User: The target is ribosomal protein S10 from Heterosigma akashiwo.

Target sequence: MQCRISIESFCVKSINHFVQHLEWFLNSKTMVHSTFKNFWSVKVVYLPTLKKKHTLLKSPHVNKTAREQFEVRIYKRLICIDTCVPLKKQSFLRIIYSLQKLLTTKSYNKFMRSKINIFI

Starting minibinder: HEGRRLIRELRSLIRRLRRLLRRFKRASKEEKREIKEELEEVLEEAYKVLEEAKRAGADVKELRRDLSNIAVSIHIEVVEAED

This is the structural model for those sequences.
Amino acid sequence: MQCRISIESFCVKSINHFVQHLEWFLNSKTMVHSTFKNFWSVKVVYLPTLKKKHTLLKSPHVNKTAREQFEVRIYKRLICIDTCVPLKKQSFLRIIYSLQKLLTTKSYNKFMRSKINIFI
Amino acid sequence: HEGRRLIRELRSLIRRLRRLLRRFKRASKEEKREIKEELEEVLEEAYKVLEEAKRAGADVKELRRDLSNIAVSIHIEVVEAED
């Protein structure tokens, strides 16, 4: 079973915080986890940054040296989570739902867009 | 035979894990700490018995799956209780 989480944001710090929290959750820094870290294989893929340039025209008489152009950078990551042990479909879905809950409770939504694809 | 005895023991440990998890869900925050320690100990013992049964030639595929599923449930409940 596999889960792919596509995340994108103009804030690299938000992406890094989410990835760290996801790895903490799956690496079982909790007490029940002597074997739990072996349940998952987590890979983080760095996707090409999307760069968009925008030109703002104020007036045909405006001084061109005032810099009417700016660039927006959208950073992208793909997180692949594979199961390494036999699990029921429902147990895998529970883990993924818990990860979605982390996304909503940490205010990441202000700075990130995410899409989750689950492969059973 | 040795494999059958180990399988019976493993099933008993899994049932105990399920009971402990139900107690954990109902427990106060202080009681959860003690139950968490017992869950961890029983879970570790269950994996030891599973490996012994495997070495004895028993088919452990179903019970490995059951044990992995309860371990996931325990992890979720423990993490949520600490938030």

All structures and binding outcomes here come from computation, not measurement.

The first mutant changes S to N at position 68, in the binder's third helix, where serine rests against the target's F39. How does it fare?

Model: The mutation is computed to be favorable, and this mutant becomes the running best. N68 keeps F39, reaches the target's V85 and hydrogen bonds to the backbone of its P86. The larger side chain probably fills space that serine leaves open beside this loop.

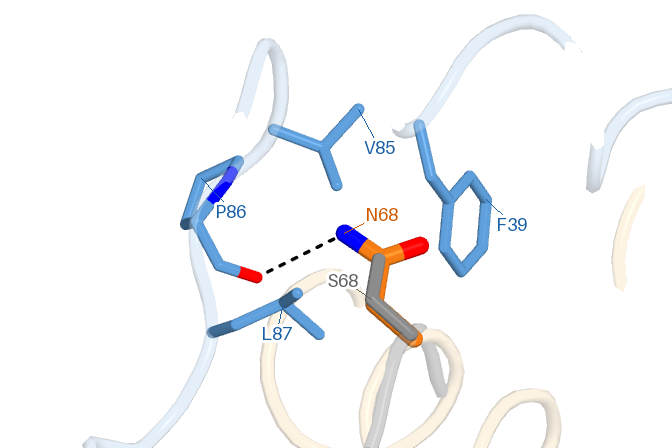
S to N at position 68 near the target's F39, V85, P86 and L87, with the old side chain gray, the new one orange and target residues blue. Dashes in these pictures mark polar contacts in a single prediction; the text counts only contacts that most of the models share.

User: What about I to L at position 76, further along that helix? The isoleucine lies against the target's R94 and I95.

Model: It is predicted to be harmless but no gain, so I76 stays. Leucine keeps both contacts and adds the target's F25, while the binder's H75 stops packing there. One contact may simply replace the other.

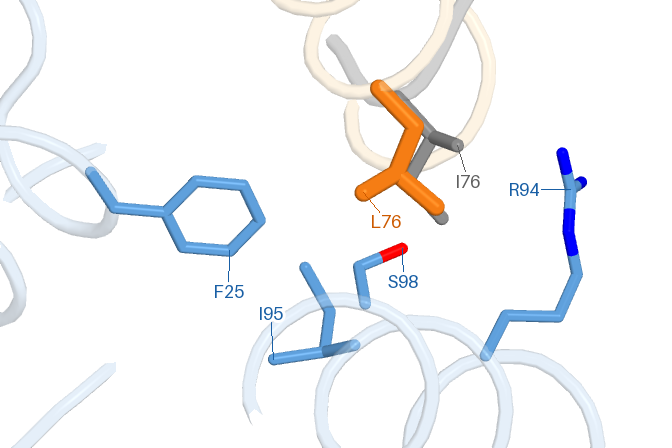
I to L at position 76, with the target's F25, R94, I95 and S98.

User: And R to Y at position 65, also in the third helix? In the running best, the arginine touches the target's P86.

Model: The modelled interface improves, and Y65 is carried forward. Tyrosine lies along the target's P86, L87 and K88. An uncharged side chain with a broad nonpolar surface plausibly suits this stretch better than a positive one close to a lysine.

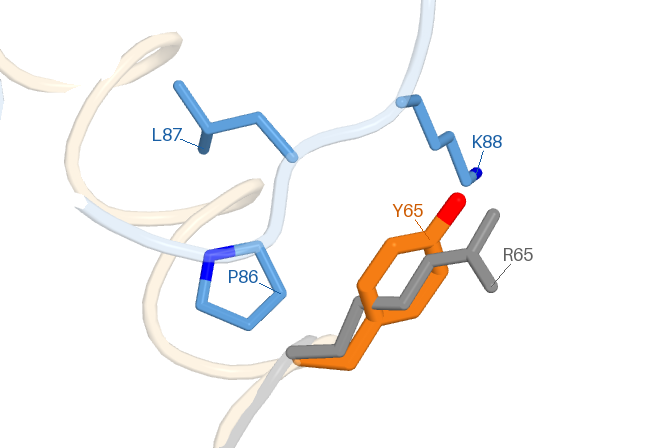
R to Y at position 65, with the target's P86, L87 and K88.

User: In the second helix, K36 only grazes the target's T30 and M31. What does K to V at position 36 do?

Model: The prediction is essentially unchanged, and K36 remains. Valine makes no lasting contact with the target, but there seems to be little to lose here.

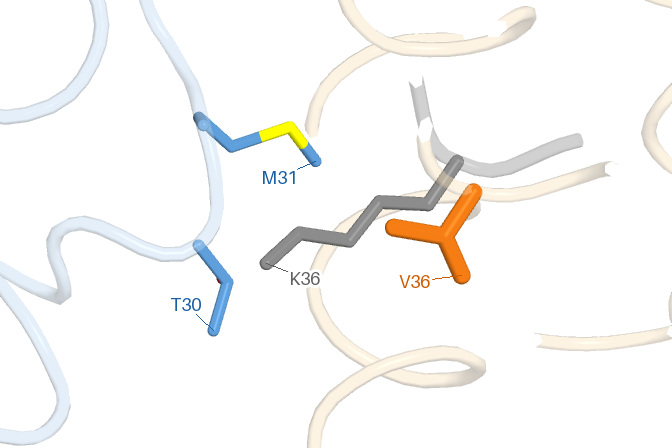
K to V at position 36, with the target's T30 and M31.

User: How about E to R at position 44, in the same helix, where glutamate leans on the target's H33?

Model: This is computed to be neutral, so the running best keeps E44. Arginine has no stable hold on the target, which suggests that the contact with H33 contributes little.

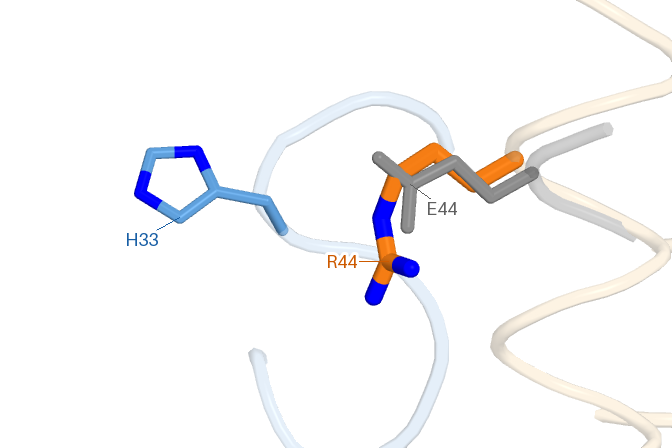
E to R at position 44, with the target's H33.

User: The next mutant combines N to L at position 69 with E to Y at position 80, both in the third helix. N69 sits against the target's L87 and K88, hydrogen bonding to the K88 backbone and to S91. E80 hydrogen bonds to the target's S98 and forms a salt bridge with K101. What happens?

Model: The mutant is predicted to bind far more weakly and is discarded. L69 touches the target's S91 and I95, and Y80 meets L102 and K106, but the original polar bonds are gone. Although new contacts form elsewhere, the binder's N68 and A71 lose the target's F39, and its V72 loses L87. Leucine cannot supply asparagine's hydrogen bonds, which may let the helix shift, but either mutation could be responsible.

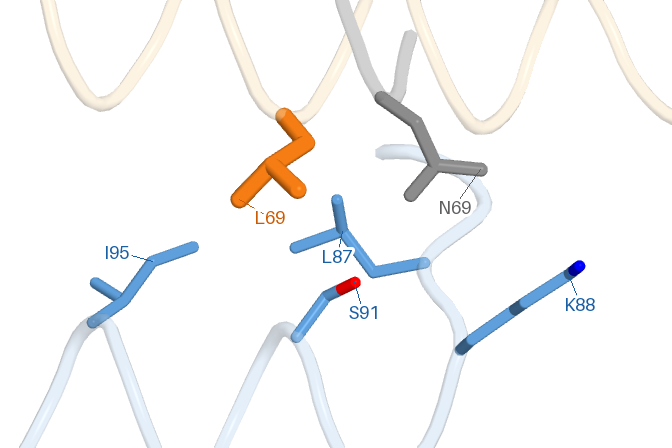
N to L at position 69, with the target's L87, K88, S91 and I95.

User: Another pair is E to H at position 40, in the second helix, and V to Y at position 79, in the third. E40 just brushes the target's loop from T30 to H33, while V79 nestles against its W24, F25 and M31. What is the result?

Model: The pair outperforms the running best in silico, and both mutations are kept. H40 contacts the target's M31 and hydrogen bonds to its backbone. Y79 keeps W24 and F25 and adds a hydrogen bond to the target's H21. Tyrosine seems well suited to an aromatic patch with a polar partner nearby, though the credit cannot be divided between the mutations.

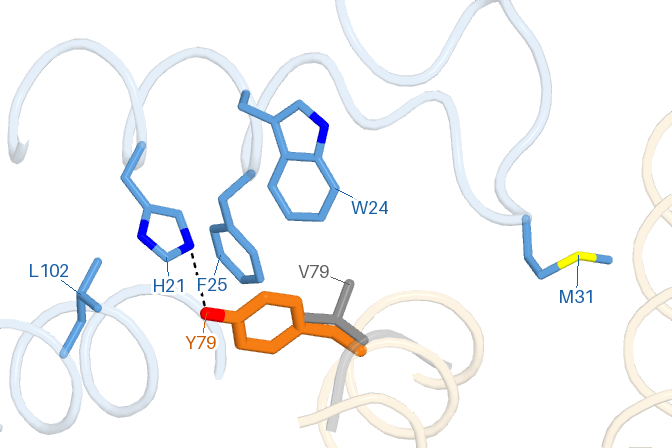
V to Y at position 79, with the target's H21, W24, F25, M31 and L102.

User: What of E to M at position 37? This second-helix glutamate has no consistent contact with the target.

Model: The modelled interface holds steady, and E37 stays. Methionine does not engage the target either, so its nonpolar side chain apparently has nothing to bury itself against.

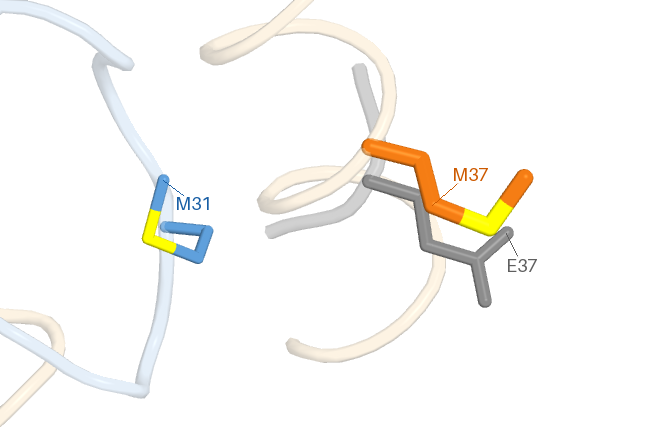
E to M at position 37, with the target's M31.

User: Back in the third helix, A71 touches the target's F39. How does A to H at position 71 do?

Model: It is predicted to be helpful and joins the running best. Histidine reaches the target's H33, T35 and F36 as well as F39. The binder's V72 also picks up F36, and K36 takes over from H40 in hydrogen bonding to the target's M31 backbone. The ring likely fills a partly aromatic hollow that is too large for alanine.

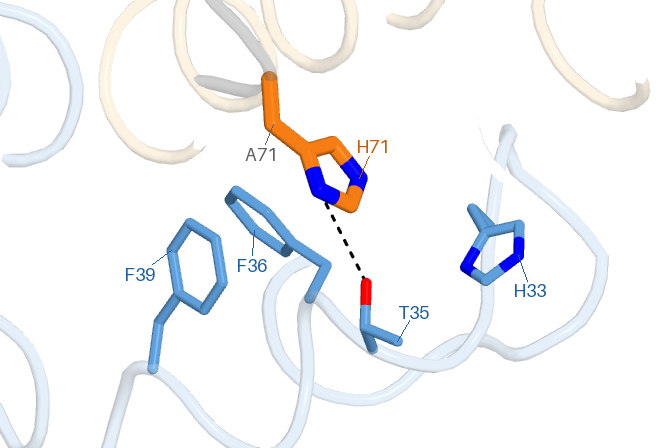
A to H at position 71, with the target's H33, T35, F36 and F39.

User: S73, in the same helix, hydrogen bonds to the target's R94. What comes of S to D at position 73?

Model: Predicted binding is about the same, so serine is retained. Aspartate forms a salt bridge with R94, but pairing charges at a probably exposed spot may gain little over their interactions with water.

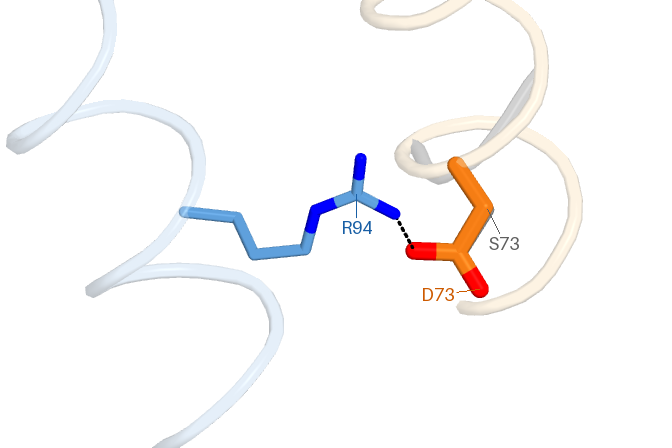
S to D at position 73, with the target's R94.

User: And Y to L at position 65, where the tyrosine covers the target's P86, L87 and K88?

Model: The mutant performs on a par with the running best in silico, and Y65 stays. Leucine keeps P86 and L87 but not K88. The binder's R64 gains the target's P86, while N69 stops touching L87. Since leucine serves as well as tyrosine, uncharged, nonpolar bulk appears to matter more than the ring.

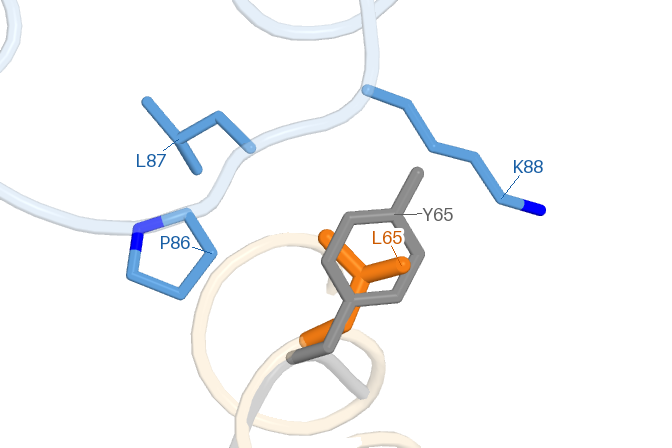
Y to L at position 65, with the target's P86, L87 and K88.

User: N68 contacts the target's F39 and V85 and hydrogen bonds to the P86 backbone. What about N to V at position 68?

Model: That is predicted to be harmless, though without benefit, so N68 remains. Valine keeps F39 and V85 but cannot make the hydrogen bond, and the binder's V72 loses the target's L87. Asparagine's advantage over serine therefore probably comes more from reaching V85 than from that bond.

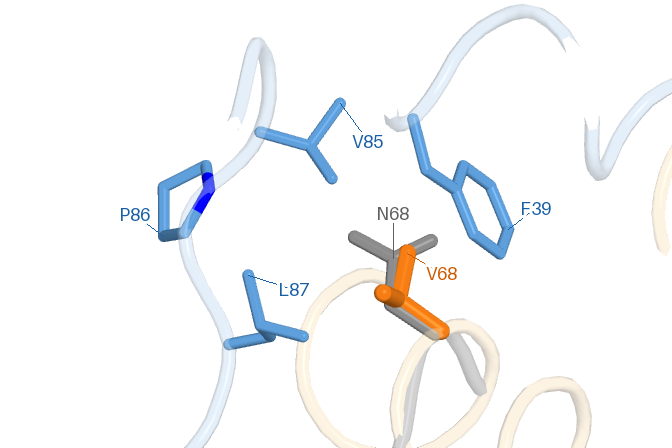
N to V at position 68, with the target's F39, V85, P86 and L87.

User: How does L to P at position 43 fare? This second-helix leucine presses on the target's V32 and H33.

Model: The modelled interface deteriorates, and L43 is kept. Proline makes no sustained target contact, and the binder's K36, H40 and E44 lose their hydrogen bonds to the target's M31, V32 and H33. New packing of H40 on M31 and Y47 on the target's F39 does not compensate. Proline lacks the backbone NH that a helix needs, so it may distort the helix as well as remove leucine's contacts.

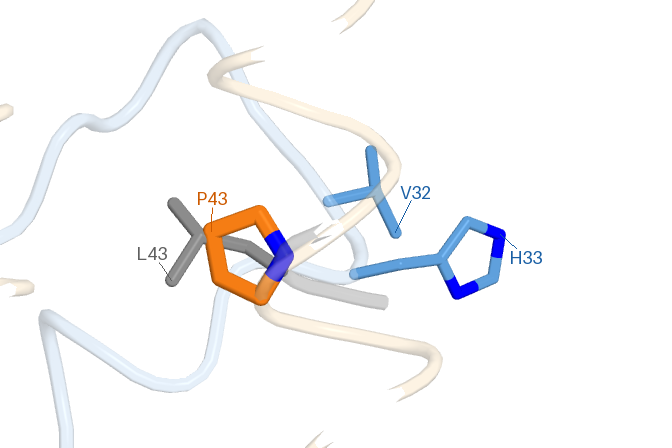
L to P at position 43, with the target's V32 and H33.

User: What about I to S at position 76, where isoleucine still meets the target's R94 and I95?

Model: It is computed to make little difference and is not adopted. Serine touches only R94. The binder's S73 loses its hydrogen bond to that arginine, while Y79 gains the target's S98. With both leucine and serine tolerated, packing at position 76 seems dispensable.

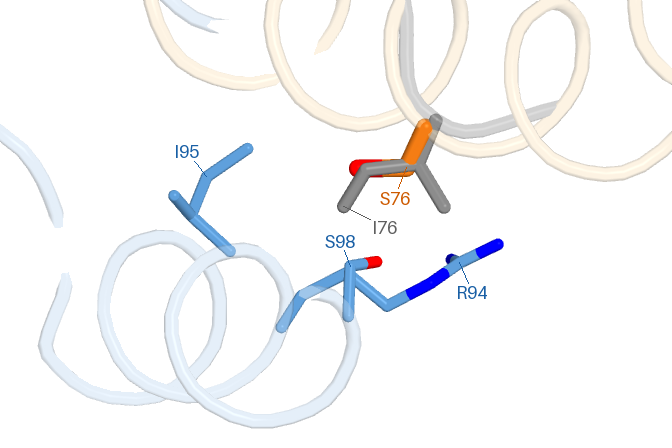
I to S at position 76, with the target's R94, I95 and S98.

User: Near the end of the third helix, E82 scarcely reaches the target's M31. How does E to V at position 82 compare?

Model: The two come out about level in silico, so E82 stays. Valine finds no regular partner on the target, and the position appears to be peripheral.

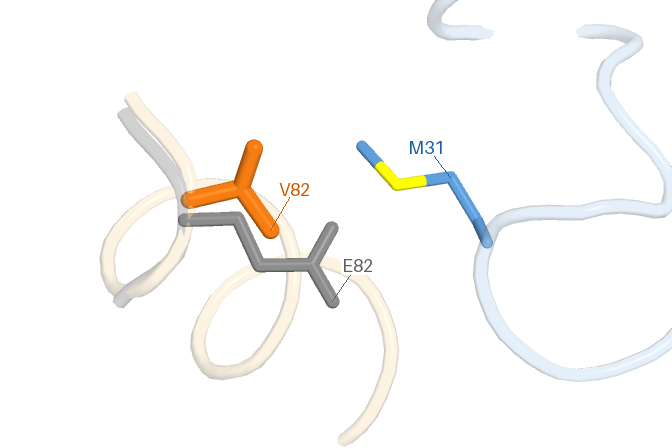
E to V at position 82, with the target's M31.

User: And S to R at position 73, replacing the serine that hydrogen bonds to the target's R94?

Model: The mutation is computed to be neutral, and S73 remains. It puts a positive charge beside R94, and the binder's E77 loses its salt bridge to that residue. These contacts would suggest a penalty, so they do not explain the result. With aspartate also neutral, charge here seems to matter little.

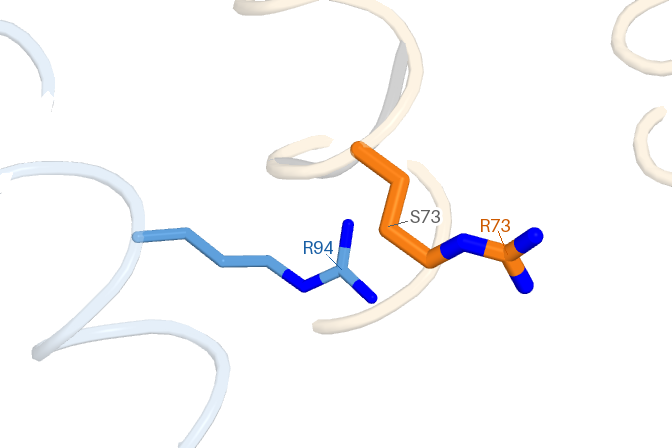
S to R at position 73, with the target's R94.

User: What happens with N to I at position 68 together with N to T at position 69? N68 touches the target's F39 and V85 and bonds to the P86 backbone. N69 lies against L87 and K88 and hydrogen bonds to the K88 backbone and S91.

Model: The combination is predicted to be severely harmful and is rejected. The binder has no reliable modelled position on the target, so no new contacts can be described. Valine is tolerated at 68, and the other large setback also replaces N69, so suspicion falls on position 69, where threonine may be too short to make the same bonds. That remains an inference, since N69 is never changed alone.

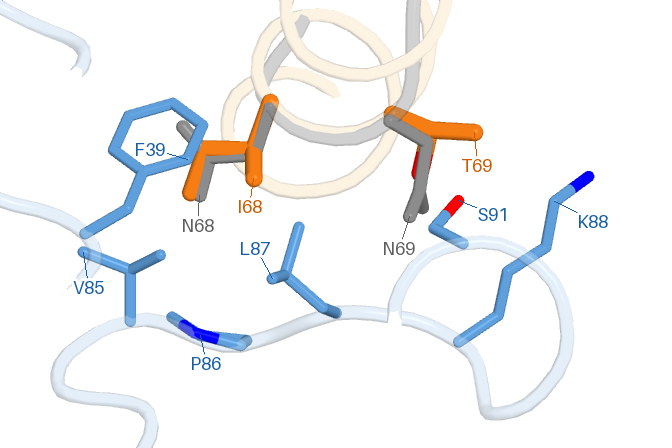
N to I at position 68 and N to T at position 69, laid onto the earlier design's pose, with the target's F39, V85, P86, L87, K88 and S91.

User: Which design is best overall, and what does this target want from a binder?

Model: The best carries E to H at position 40, R to Y at position 65, S to N at position 68, A to H at position 71 and V to Y at position 79. It is predicted to bind far more tightly than the starting design, with a confidently modelled interface.

Its sequence is: HEGRRLIRELRSLIRRLRRLLRRFKRASKEEKREIKEELHEVLEEAYKVLEEAKRAGADVKELRYDLNNIHVSIHIEVYEAED

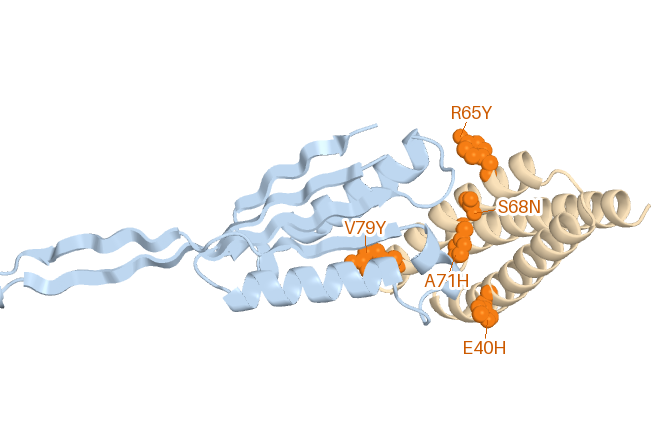
The whole final complex, with the target pale blue, the binder pale orange and side chains that differ from the start as orange spheres.

The predictions favor an interface carried mainly by the binder's third helix. Along the target's loop from V85 to K88, they favor tyrosine or leucine at 65, asparagine or valine at 68, and keeping N69 with its hydrogen bonds to K88 and S91. Histidine at 71 suits the surface around the target's F36 and F39. Beside it, the binder's V72 and H75 provide nonpolar and ring contacts, though neither is varied. Y79 against the target's H21, W24 and F25 and H40 beside its V32 are favored as a pair, while L43 supports the second helix's contact with V32 and H33.

The substitutions tried at binder positions 36, 37, 44, 73, 76 and 82 offer no predicted gain, even when they add a salt bridge. The predictions argue against proline at 43 and, with less certainty about the cause, against replacing N69, whether together with N68 or with E80.